The target is a GntR-family DNA-binding transcriptional regulator from Actinomycetes.

Target sequence: MAERPGTAGAKVAARQRRPRAGSGESLGDQAYAHIRGAILQGRYRPNQRLPEDELATELSSSRTPVRVALMRLVDQGLVIRERQGWVVREHTPDEIREIYEVRCALESMATGLAAVRATDEQLATIAAFYDGDIEEFVSRPRAELGRMNRDFHHTIVQASGNGRLLGEWLRNRDFGITYNMAVLFTRDEVVTCVEGHWRIVEALSRRDRAEAERQARIHVEDVQAASSRRLDDLQAAGGLYQA

Starting minibinder sequence: MSKEEKKEIFKNLQQDLEPAMKSEDPDLSEKGKKLYEELEKAYEDYEENGDPKEFYTVMQKVVYLLFQ

Folding the sequences together gives this model.
């Protein structure tokens, strides 16, 4: 079997100038990216205060765009607004379970809809993500596998033909936590995930709505189990947020 | 996390960092090399002293660098 040309690697990040106020990207957008990154890097731990003045200084801005960004992070579930400022949210195990349950509902419905609504071209694109032998995938860098998984499901949800479902899926994805954990998966966990993707693709190729829904549900449940093991390890080490 | 899982995750993180270290983007390459050194030190300390805290902190930094 001839080896397929790999997907062209994501272009190295372009040399983009940082936008300034009034030049396109708002200062609020820049602050959002900065603060979100700091939280995800572990600079601010769960339940730690986010200092408006320090953040504004780092961004060479006033506190206004910082507050706008922090409100977006509250809406995204990463930050809690309190009387005396802002605190990095600590997700409880119950909240994480609820996030996975919502993901499961959205992805299983979307995958079922894609089975009946996707064009043949869309199905070919979806199938191409995991076309290969198991060893080809388990040998890849975990970060690459994580991005592939995100793009695979995003492509399926787009192919569902339901724009409202896509919107809710994107909102639930913005909690961030459920798609970052693949970097930490063991070989066996990767095998389980890849095999789940193959079963989804097979159901899609047969346009079997019920089986596509079922396989998507099983896949999310497998991802949840693997992610929960890694989250337990990280929380034992200090309650790391969105790791 | 079992000792075997910890070792596997450490090796996987090293593998994940190699493309960043070899990137033509000097910012990404510098960050990748720095994290590779931090990761090695944190893993050695974890193996020697049994304190996982720095190892998990570096893992989080690697995830952030590479997943975005």
């Amino acid at each position: 079997m001839a080896e397929r040309p790999g997907t062209a690697g994501a272009k190295v990040a372009a040399r983009q100038r940082r936008p300034r106020a009034g030049s396109g990207e708002s200062l609020g957008d820049q602050a959002y990216a900065h603060i979100r990154g700091a939280i995800l890097q572990g600079r601010y731990r769960p339940n730690q205060r986010l200092p408006e003045d320090e953040l504004a200084t780092e961004l060479s801005s006033s506190r206004t765009p910082v507050r706008v960004a922090l409100m977006r992070l509250v809406d995204q579930g990463l930050v809690i607004r309190e009387r005396q400022g802002w605190v990095v949210r600590e997700h409880t195990p119950d909240e994480i379970r609820e996030i996975y349950e919502v993901r499961c509902a959205l992805e299983s419905m979307a995958t079922g809809l894609a089975a009946v609504r996707a064009t043949d071209e869309q199905l070919a694109t979806i199938a191409a993500f995991y076309d290969g032998d198991i060893e080809e995938f388990v040998s890849r860098p975990r970060a690459e596998l994580g991005r592939m998984n995100r793009d695979f499901h995003h492509t399926i949800v787009q192919a569902s033909g339901n724009g409202r479902l896509l919107g809710e899926w994107l909102r639930n994805r913005d909690f961030g936590i459920t798609y970052n954990m693949a970097v930490l998966f063991t070989r066996d966990e990767v095998v389980t995930c890849v095999e789940g993707h193959w079963r989804i693709v097979e159901a899609l190729s047969r346009r079997d709505r019920a089986e596509a829904e079922r396989q998507a549900r099983i896949h999310v449940e497998d991802v949840q189990a693997a992610s929960s093991r890694r989250l337990d390890d990280l929380q034992a080490a200090g309650g790391l947020y969105q790791a | 996390m079992s000792k075997e899982e910890k070792k596997e995750i450490f090796k996987n993180l090293q593998q994940d960092l190699e493309p960043a270290m070899k990137s033509e983007d000097p910012d990404l390459s510098e960050k990748g090399k720095k994290l590779y050194e931090e990761l090695e030190k944190a893993y050695e300390d974890y193996e020697e002293n049994g304190d996982p805290k720095e190892f998990y902190t570096v893992m989080q930094k690697v995830v952030y660098l590479l997943f975005q």

Every structure and every verdict on binding here comes from computation, not from experiment.

The first variant carries Q15N. In helix 1 of the binder, Gln15 hydrogen-bonds to the backbone of target Ser139 and rests against Pro141. The mutation is predicted to be harmless, with no real gain or loss. Asn15 only grazes target Ser139, Arg140 and Pro141, and the binder shifts position, which suggests that the longer amide's contacts are dispensable. The starting design remains the template, the best design so far, on which each new variant is built.

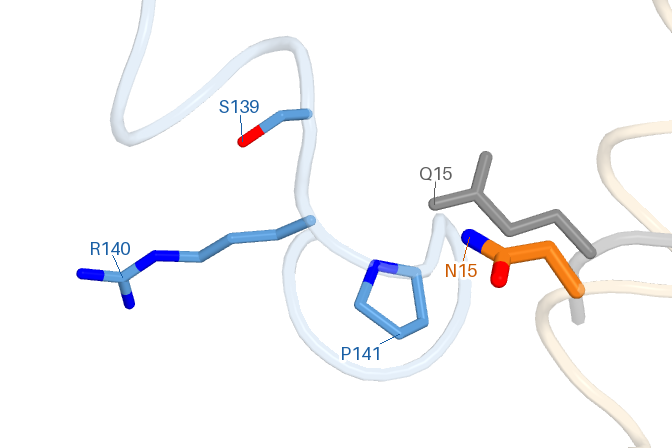
Q15N beside target Ser139, Arg140 and Pro141, with the old side chain in gray, the new one in orange and target residues in blue. The close-ups each come from a single predicted structure, whose polar contacts are dashed; only those that persist from model to model count as bonds in the text.

Q60T alters helix 3, where Gln60 brushes target Leu40, Gln41, Gly42, Leu240 and Tyr241. This change is predicted to be helpful, and the variant becomes the template. Thr60 packs against target Leu240, and the binder repositions so that its Tyr64 leaves target Gln41 for Arg45. A compact, branched side chain may fit the leucine better than a flexible amide does, although the overall shift could also contribute.

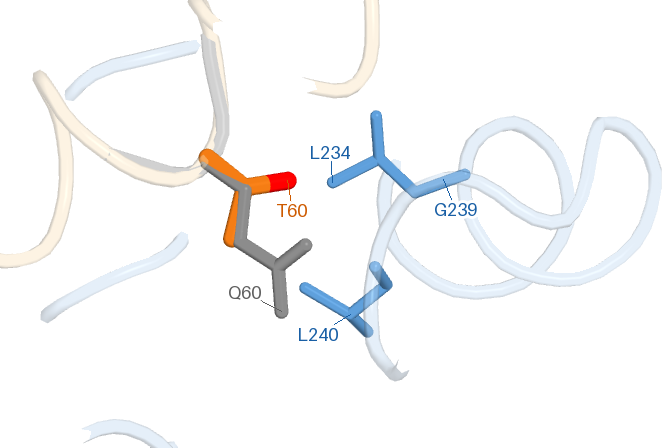
Q60T near target Leu234, Gly239 and Leu240, with the old binder superimposed on the new pose.

Farther along helix 3, L66Y replaces a leucine in light contact with target Ala143 and Val183. The prediction is that it is harmful, so the template keeps Leu66. Tyr66 does pack on target Ala143, and the contacts alone do not explain the setback.

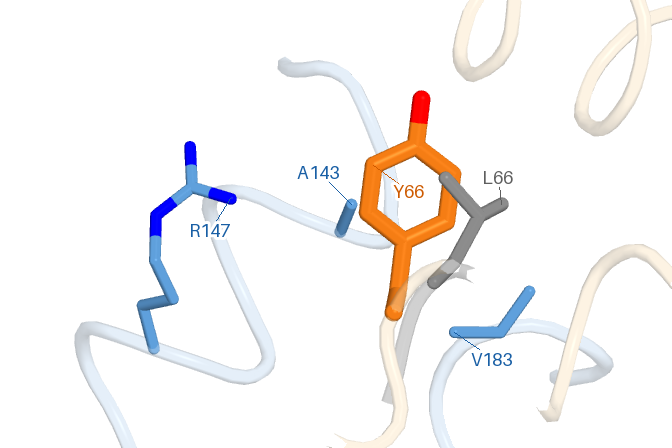
L66Y with target Ala143, Arg147 and Val183.

The binder's Tyr64, also in helix 3, lies against target Gly42, Arg45 and Pro46. Its mutation Y64H is predicted to be harmless but brings no advantage, and the template stands. His64 keeps the contact with target Arg45 and meets Tyr241. The smaller ring apparently exchanges one set of neighbors for another of similar value.

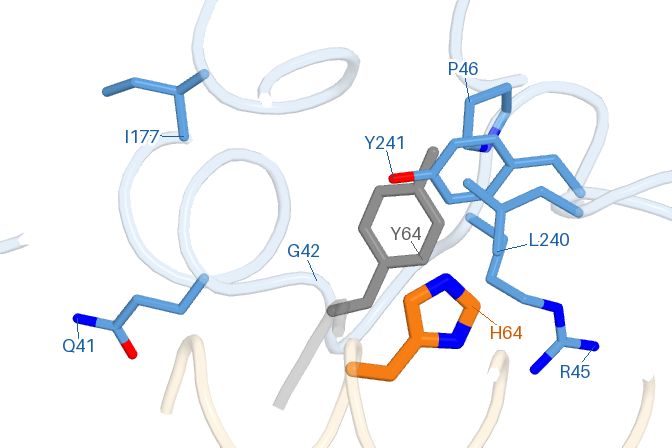
Y64H among target residues including Gly42, Arg45, Pro46 and Tyr241.

In helix 1, E8Y replaces a glutamate that packs on target Thr186 and hydrogen-bonds to the backbone of Arg187. It is predicted to be very harmful and is discarded. Tyr8 touches target Val138, Thr186 and Arg187, and hydrogen-bonds to Arg142 and the Val138 backbone. However, binder Met1 loses target Asp233, and binder Glu5 loses its salt bridge to target Arg230. Accommodating the ring probably costs the binder's N-terminal end more than the local contacts repay.

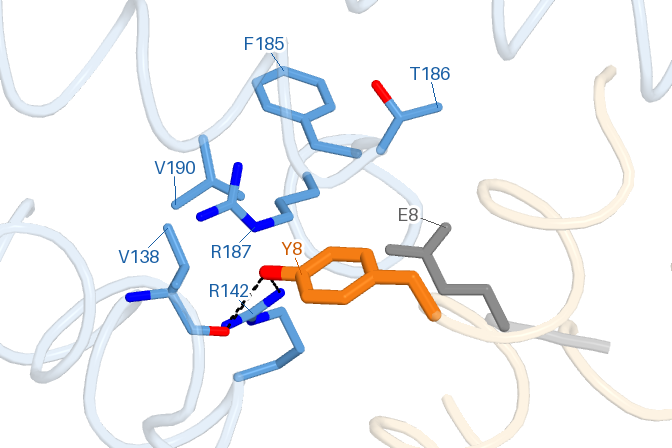
E8Y with nearby target residues, including Val138, Arg142, Thr186 and Arg187.

K61D reverses a charge in helix 3, where Lys61 just reaches target Arg45. Predicted to be helpful, it joins Q60T in the template. Asp61 forms a salt bridge with that arginine, while binder Phe67 moves from target Asn180 to Thr178. The likely reason is electrostatic: an attraction replaces the close approach of like charges.

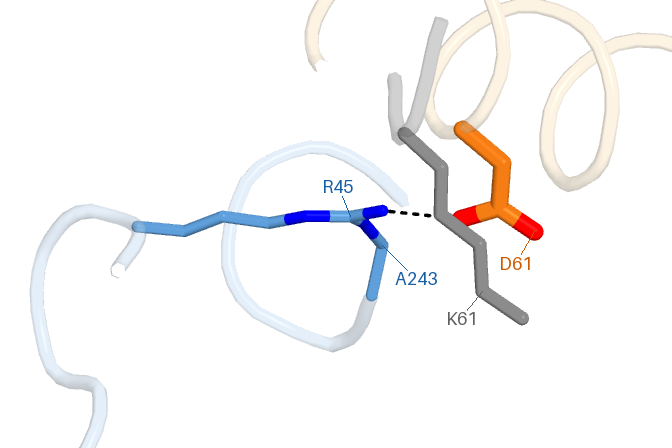
K61D beside target Arg45 and Ala243.

The next variant combines E5I and L13P in helix 1. Glu5 packs on target Thr186 and pairs with Arg230, and Leu13 sits against target Leu184. Together the mutations are predicted to be strongly harmful, and neither is kept. Ile5 has no lasting contact, Pro13 only skims target Val183 and Leu184, and binder Met1 loses target Asp233. Both the missing salt bridge and proline's tendency to disrupt helices are plausible causes, which this variant cannot separate.

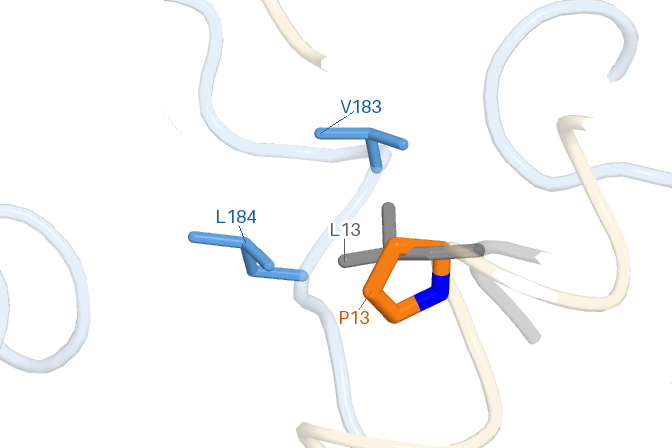
L13P near target Val183 and Leu184.

E8Q puts an amide in place of the acid of Glu8, which contacts target Thr186 and the Arg187 backbone. The exchange is predicted to be harmful, and Glu8 stays. Gln8 finds no stable partner on the target. Because the side chains are nearly the same size, the result points to the carboxylate, a strong hydrogen-bond acceptor suited to a region with nearby arginines.

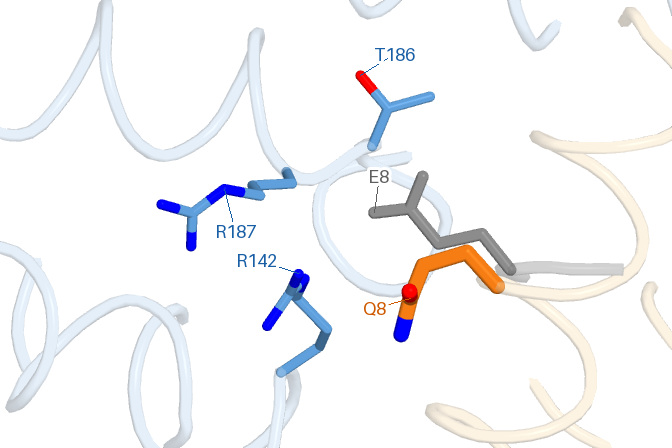
E8Q with target Arg142, Thr186 and Arg187.

E5A and L66I come together, changing the glutamate that meets target Thr186 and Arg230 and the leucine that brushes target Ala143 and Val183. This pair is predicted to be very harmful, leaving the template as it was. Ala5 makes no steady contact, Ile66 packs on target Val183, and binder Phe67 loses target Thr178. Removal of the Glu5 salt bridge is again a suspect, but isoleucine may share the responsibility.

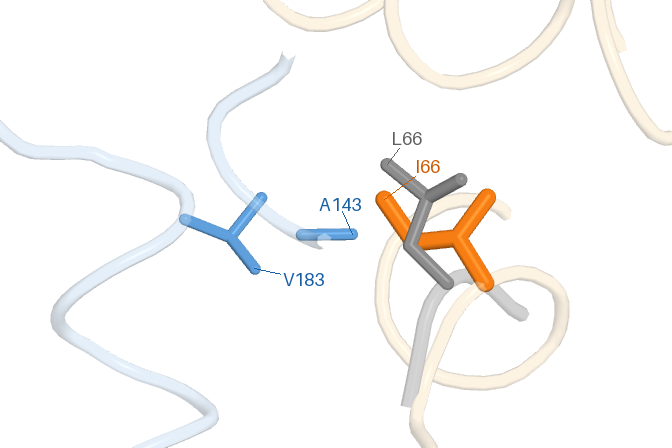
L66I beside target Ala143 and Val183.

P19I and P52S replace prolines in helix 1 and in a binder loop, neither of which has a persistent target contact. The combination is predicted to be helpful, and both mutations enter the template. Ile19 packs on target Pro141, whereas Ser52 remains out of contact. Binder Glu8 also gains packing on target Arg187, as does binder Asp16 on target Ala143. New hydrophobic contact and a more regular helix could explain the gain, though an effect of Ser52 cannot be excluded.

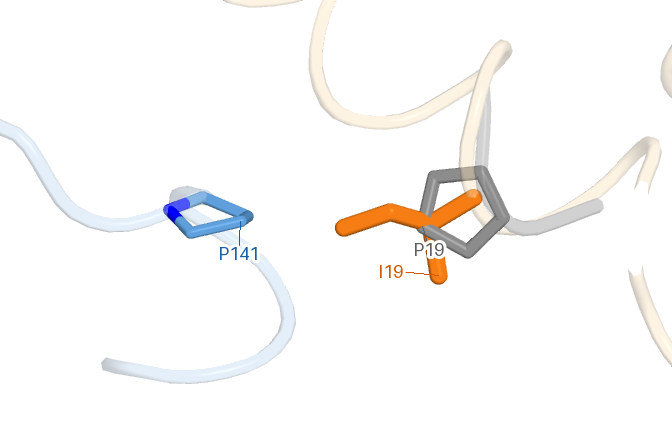
P19I next to target Pro141.

Q15N returns alongside D16Y. Gln15 contacts target Ser139 and Pro141, while Asp16, its neighbor in helix 1, lies on target Pro141, Arg142 and Ala143 and hydrogen-bonds to the backbone of the latter two. The variant is predicted to be severely harmful and is set aside. Asn15 packs on target Pro141 and Tyr16 on Ala143 and Val183, but the hydrogen bonds are gone. The binder shifts, gaining contacts through its Leu13 and Val63 while its Glu5, Ile19 and Tyr64 lose target Arg230, Pro141 and Arg45, respectively. Since Q15N alone is neutral in an earlier template, D16Y is the likelier cause, perhaps because aspartate anchors the helix to this target loop.

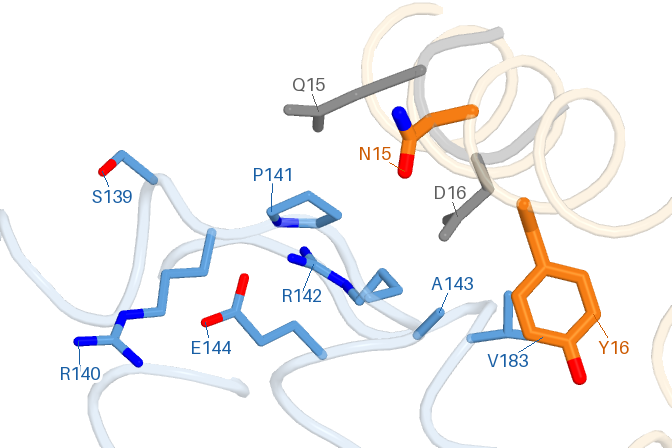
D16Y and Q15N with target Ser139 through Glu144 and Val183.

Y64F removes the hydroxyl of Tyr64, which in this template packs on target Gly42, Arg45 and Pro46 and hydrogen-bonds to the Thr178 backbone. It is predicted to be harmless, level with the template, and is not adopted. Phe64 preserves the packing and extends it to target Thr178 and Leu240. The ring seems to matter more than the hydrogen bond, or else the added packing compensates.

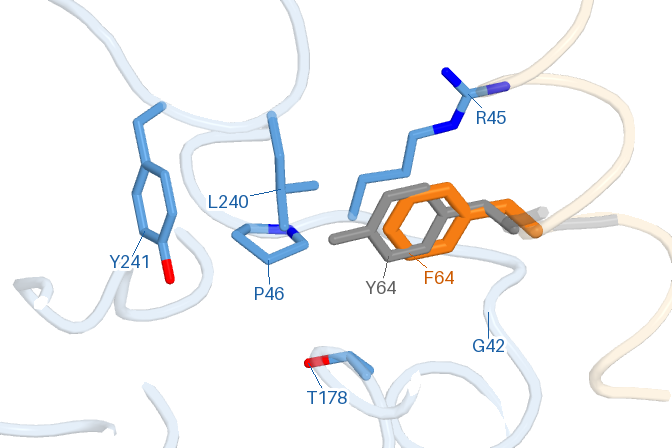
Y64F among target Gly42, Arg45, Pro46, Thr178, Leu240 and Tyr241.

At the end of helix 3, F67K replaces a ring lying on target Gln41, Gly42 and Thr178. The prediction is again harmless, with no gain, so Phe67 stays. Lys67 still packs on target Gly42 and Thr178, presumably through its hydrocarbon stem. Binder Thr60 and Tyr64 lose hydrogen bonds to the target backbone, and binder Gln68 leaves target Gln41, at little apparent cost.

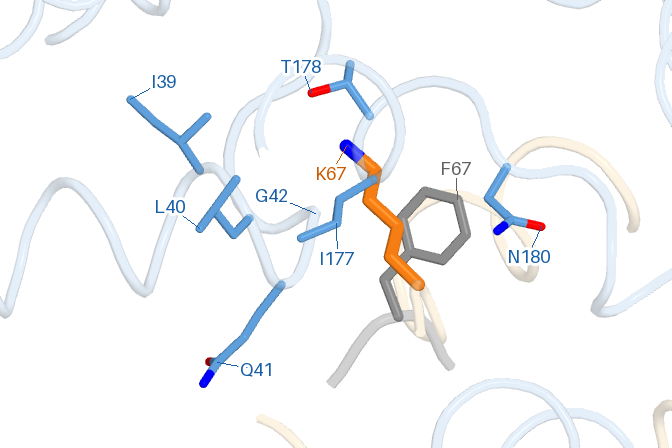
F67K near target residues including Gln41, Gly42 and Thr178.

Y56L changes a helix 3 tyrosine that rests on target Ala237. The template is retained, as the mutation is predicted to be harmless without being an improvement. Leu56 contacts target Leu234 and Ala237, while binder Glu8 loses its packing on target Arg187. This nonpolar patch appears to accept an aliphatic side chain as readily as an aromatic one.

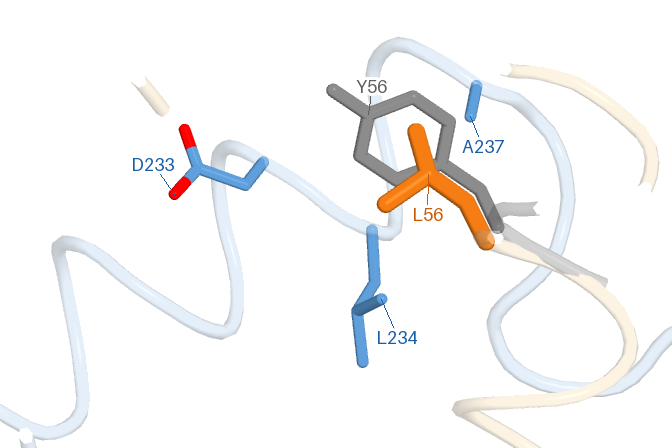
Y56L with target Asp233, Leu234 and Ala237.

S29A falls in helix 2, where Ser29 has no regular contact with the target. It is predicted to be harmless, making essentially no difference, and is not carried forward. Ala29 also lies away from the target, which probably explains the result, although binder Asp16 loses packing on target Ala143 and binder Thr60 loses its hydrogen bond to target Gly239.

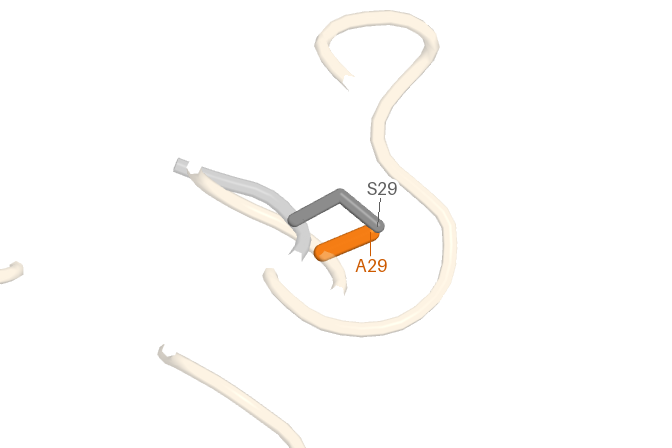
S29A, with no target residue near enough to be shown.

Back in helix 1, I9W enlarges an isoleucine that packs on target Leu184. This mutation is predicted to be highly harmful, and the template keeps Ile9. Trp9 hydrogen-bonds to the backbone of target Leu184 and spreads over Leu184, Arg230, Asp233 and Leu234. Meanwhile, binder Glu5 loses its salt bridge to target Arg230, binder Met59 its packing on target Leu234, and binder Thr60 its hydrogen bond to target Gly239. The bulky indole probably wins its contacts by displacing those of its neighbors.

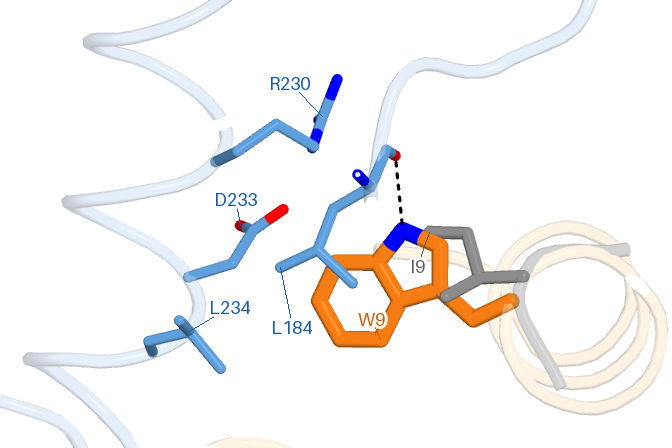
I9W with target Leu184, Arg230, Asp233 and Leu234.

E8K is paired with L66V. Glu8 engages target Thr186 and Arg187, and Leu66 now packs on target Val183. The two together are predicted to be very harmful, and neither is adopted. Val66 touches target Ala143 and Val183, but Lys8 has no steady partner. Binder Glu5 also loses target Thr186 and Arg230, and binder Ile9 loses target Leu184. A positive charge near target Arg187 may loosen this part of helix 1, consistent with the other mutations of Glu8, although the valine's share is unknown.

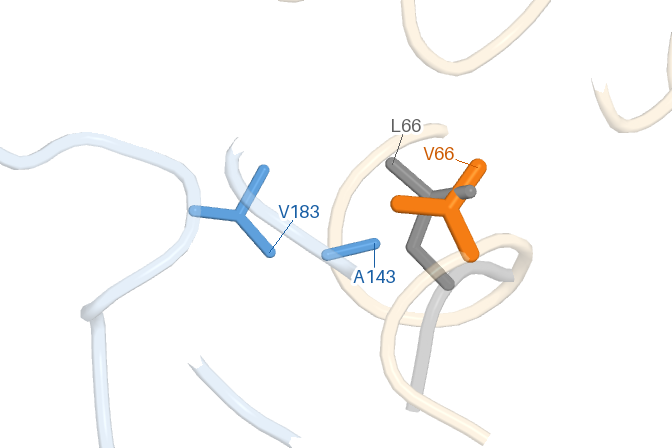
L66V beside target Ala143 and Val183.

The best design overall carries P19I, P52S, Q60T and K61D. It is predicted to be far better than the starting design, and its interface is modelled with confidence.

Final sequence: MSKEEKKEIFKNLQQDLEIAMKSEDPDLSEKGKKLYEELEKAYEDYEENGDSKEFYTVMTDVVYLLFQ

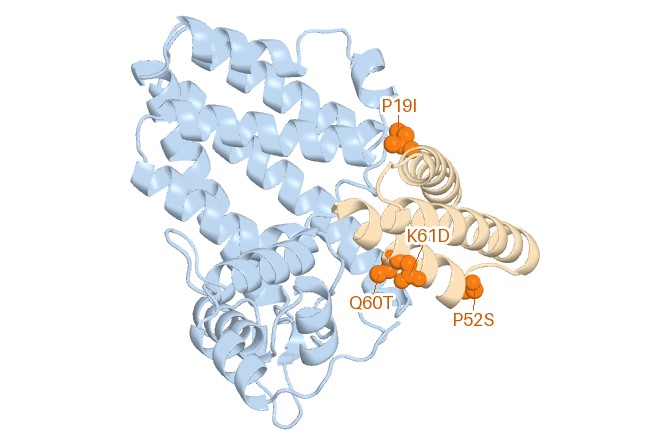
The whole final complex, with the target in pale blue, the binder in pale orange and side chains that differ from the start as orange spheres.

For this target, the predictions favor a binder that engages through helices 1 and 3, with acidic side chains at specific sites. Binder Glu5 and Asp61 pair with target Arg230 and Arg45, respectively. Binder Glu8 hydrogen-bonds to the target backbone at Arg187, and binder Asp16 does so at Arg142 and Ala143. Single mutations support Glu8 and Asp61 directly, whereas Glu5 and Asp16 are changed only in combinations.

Between these anchors, the predictions favor moderately sized nonpolar groups: binder Ile9 and Leu13 on target Leu184, binder Ile19 on target Pro141, and binder Leu66 on target Val183. A compact threonine suits binder position 60, beside target Leu240. There is more freedom at binder position 64, where tyrosine, histidine and phenylalanine fare alike, at 56, which accepts leucine, and at 67, which accepts lysine.

The predictions argue against removing the acids, placing positive charge beside target Arg45 or Arg187, introducing large aromatics at binder positions 8, 9, 66 and probably 16, and, less certainly, putting proline within helix 1. Extra contacts at one position are a poor bargain when they displace the interactions that hold the rest of the interface together.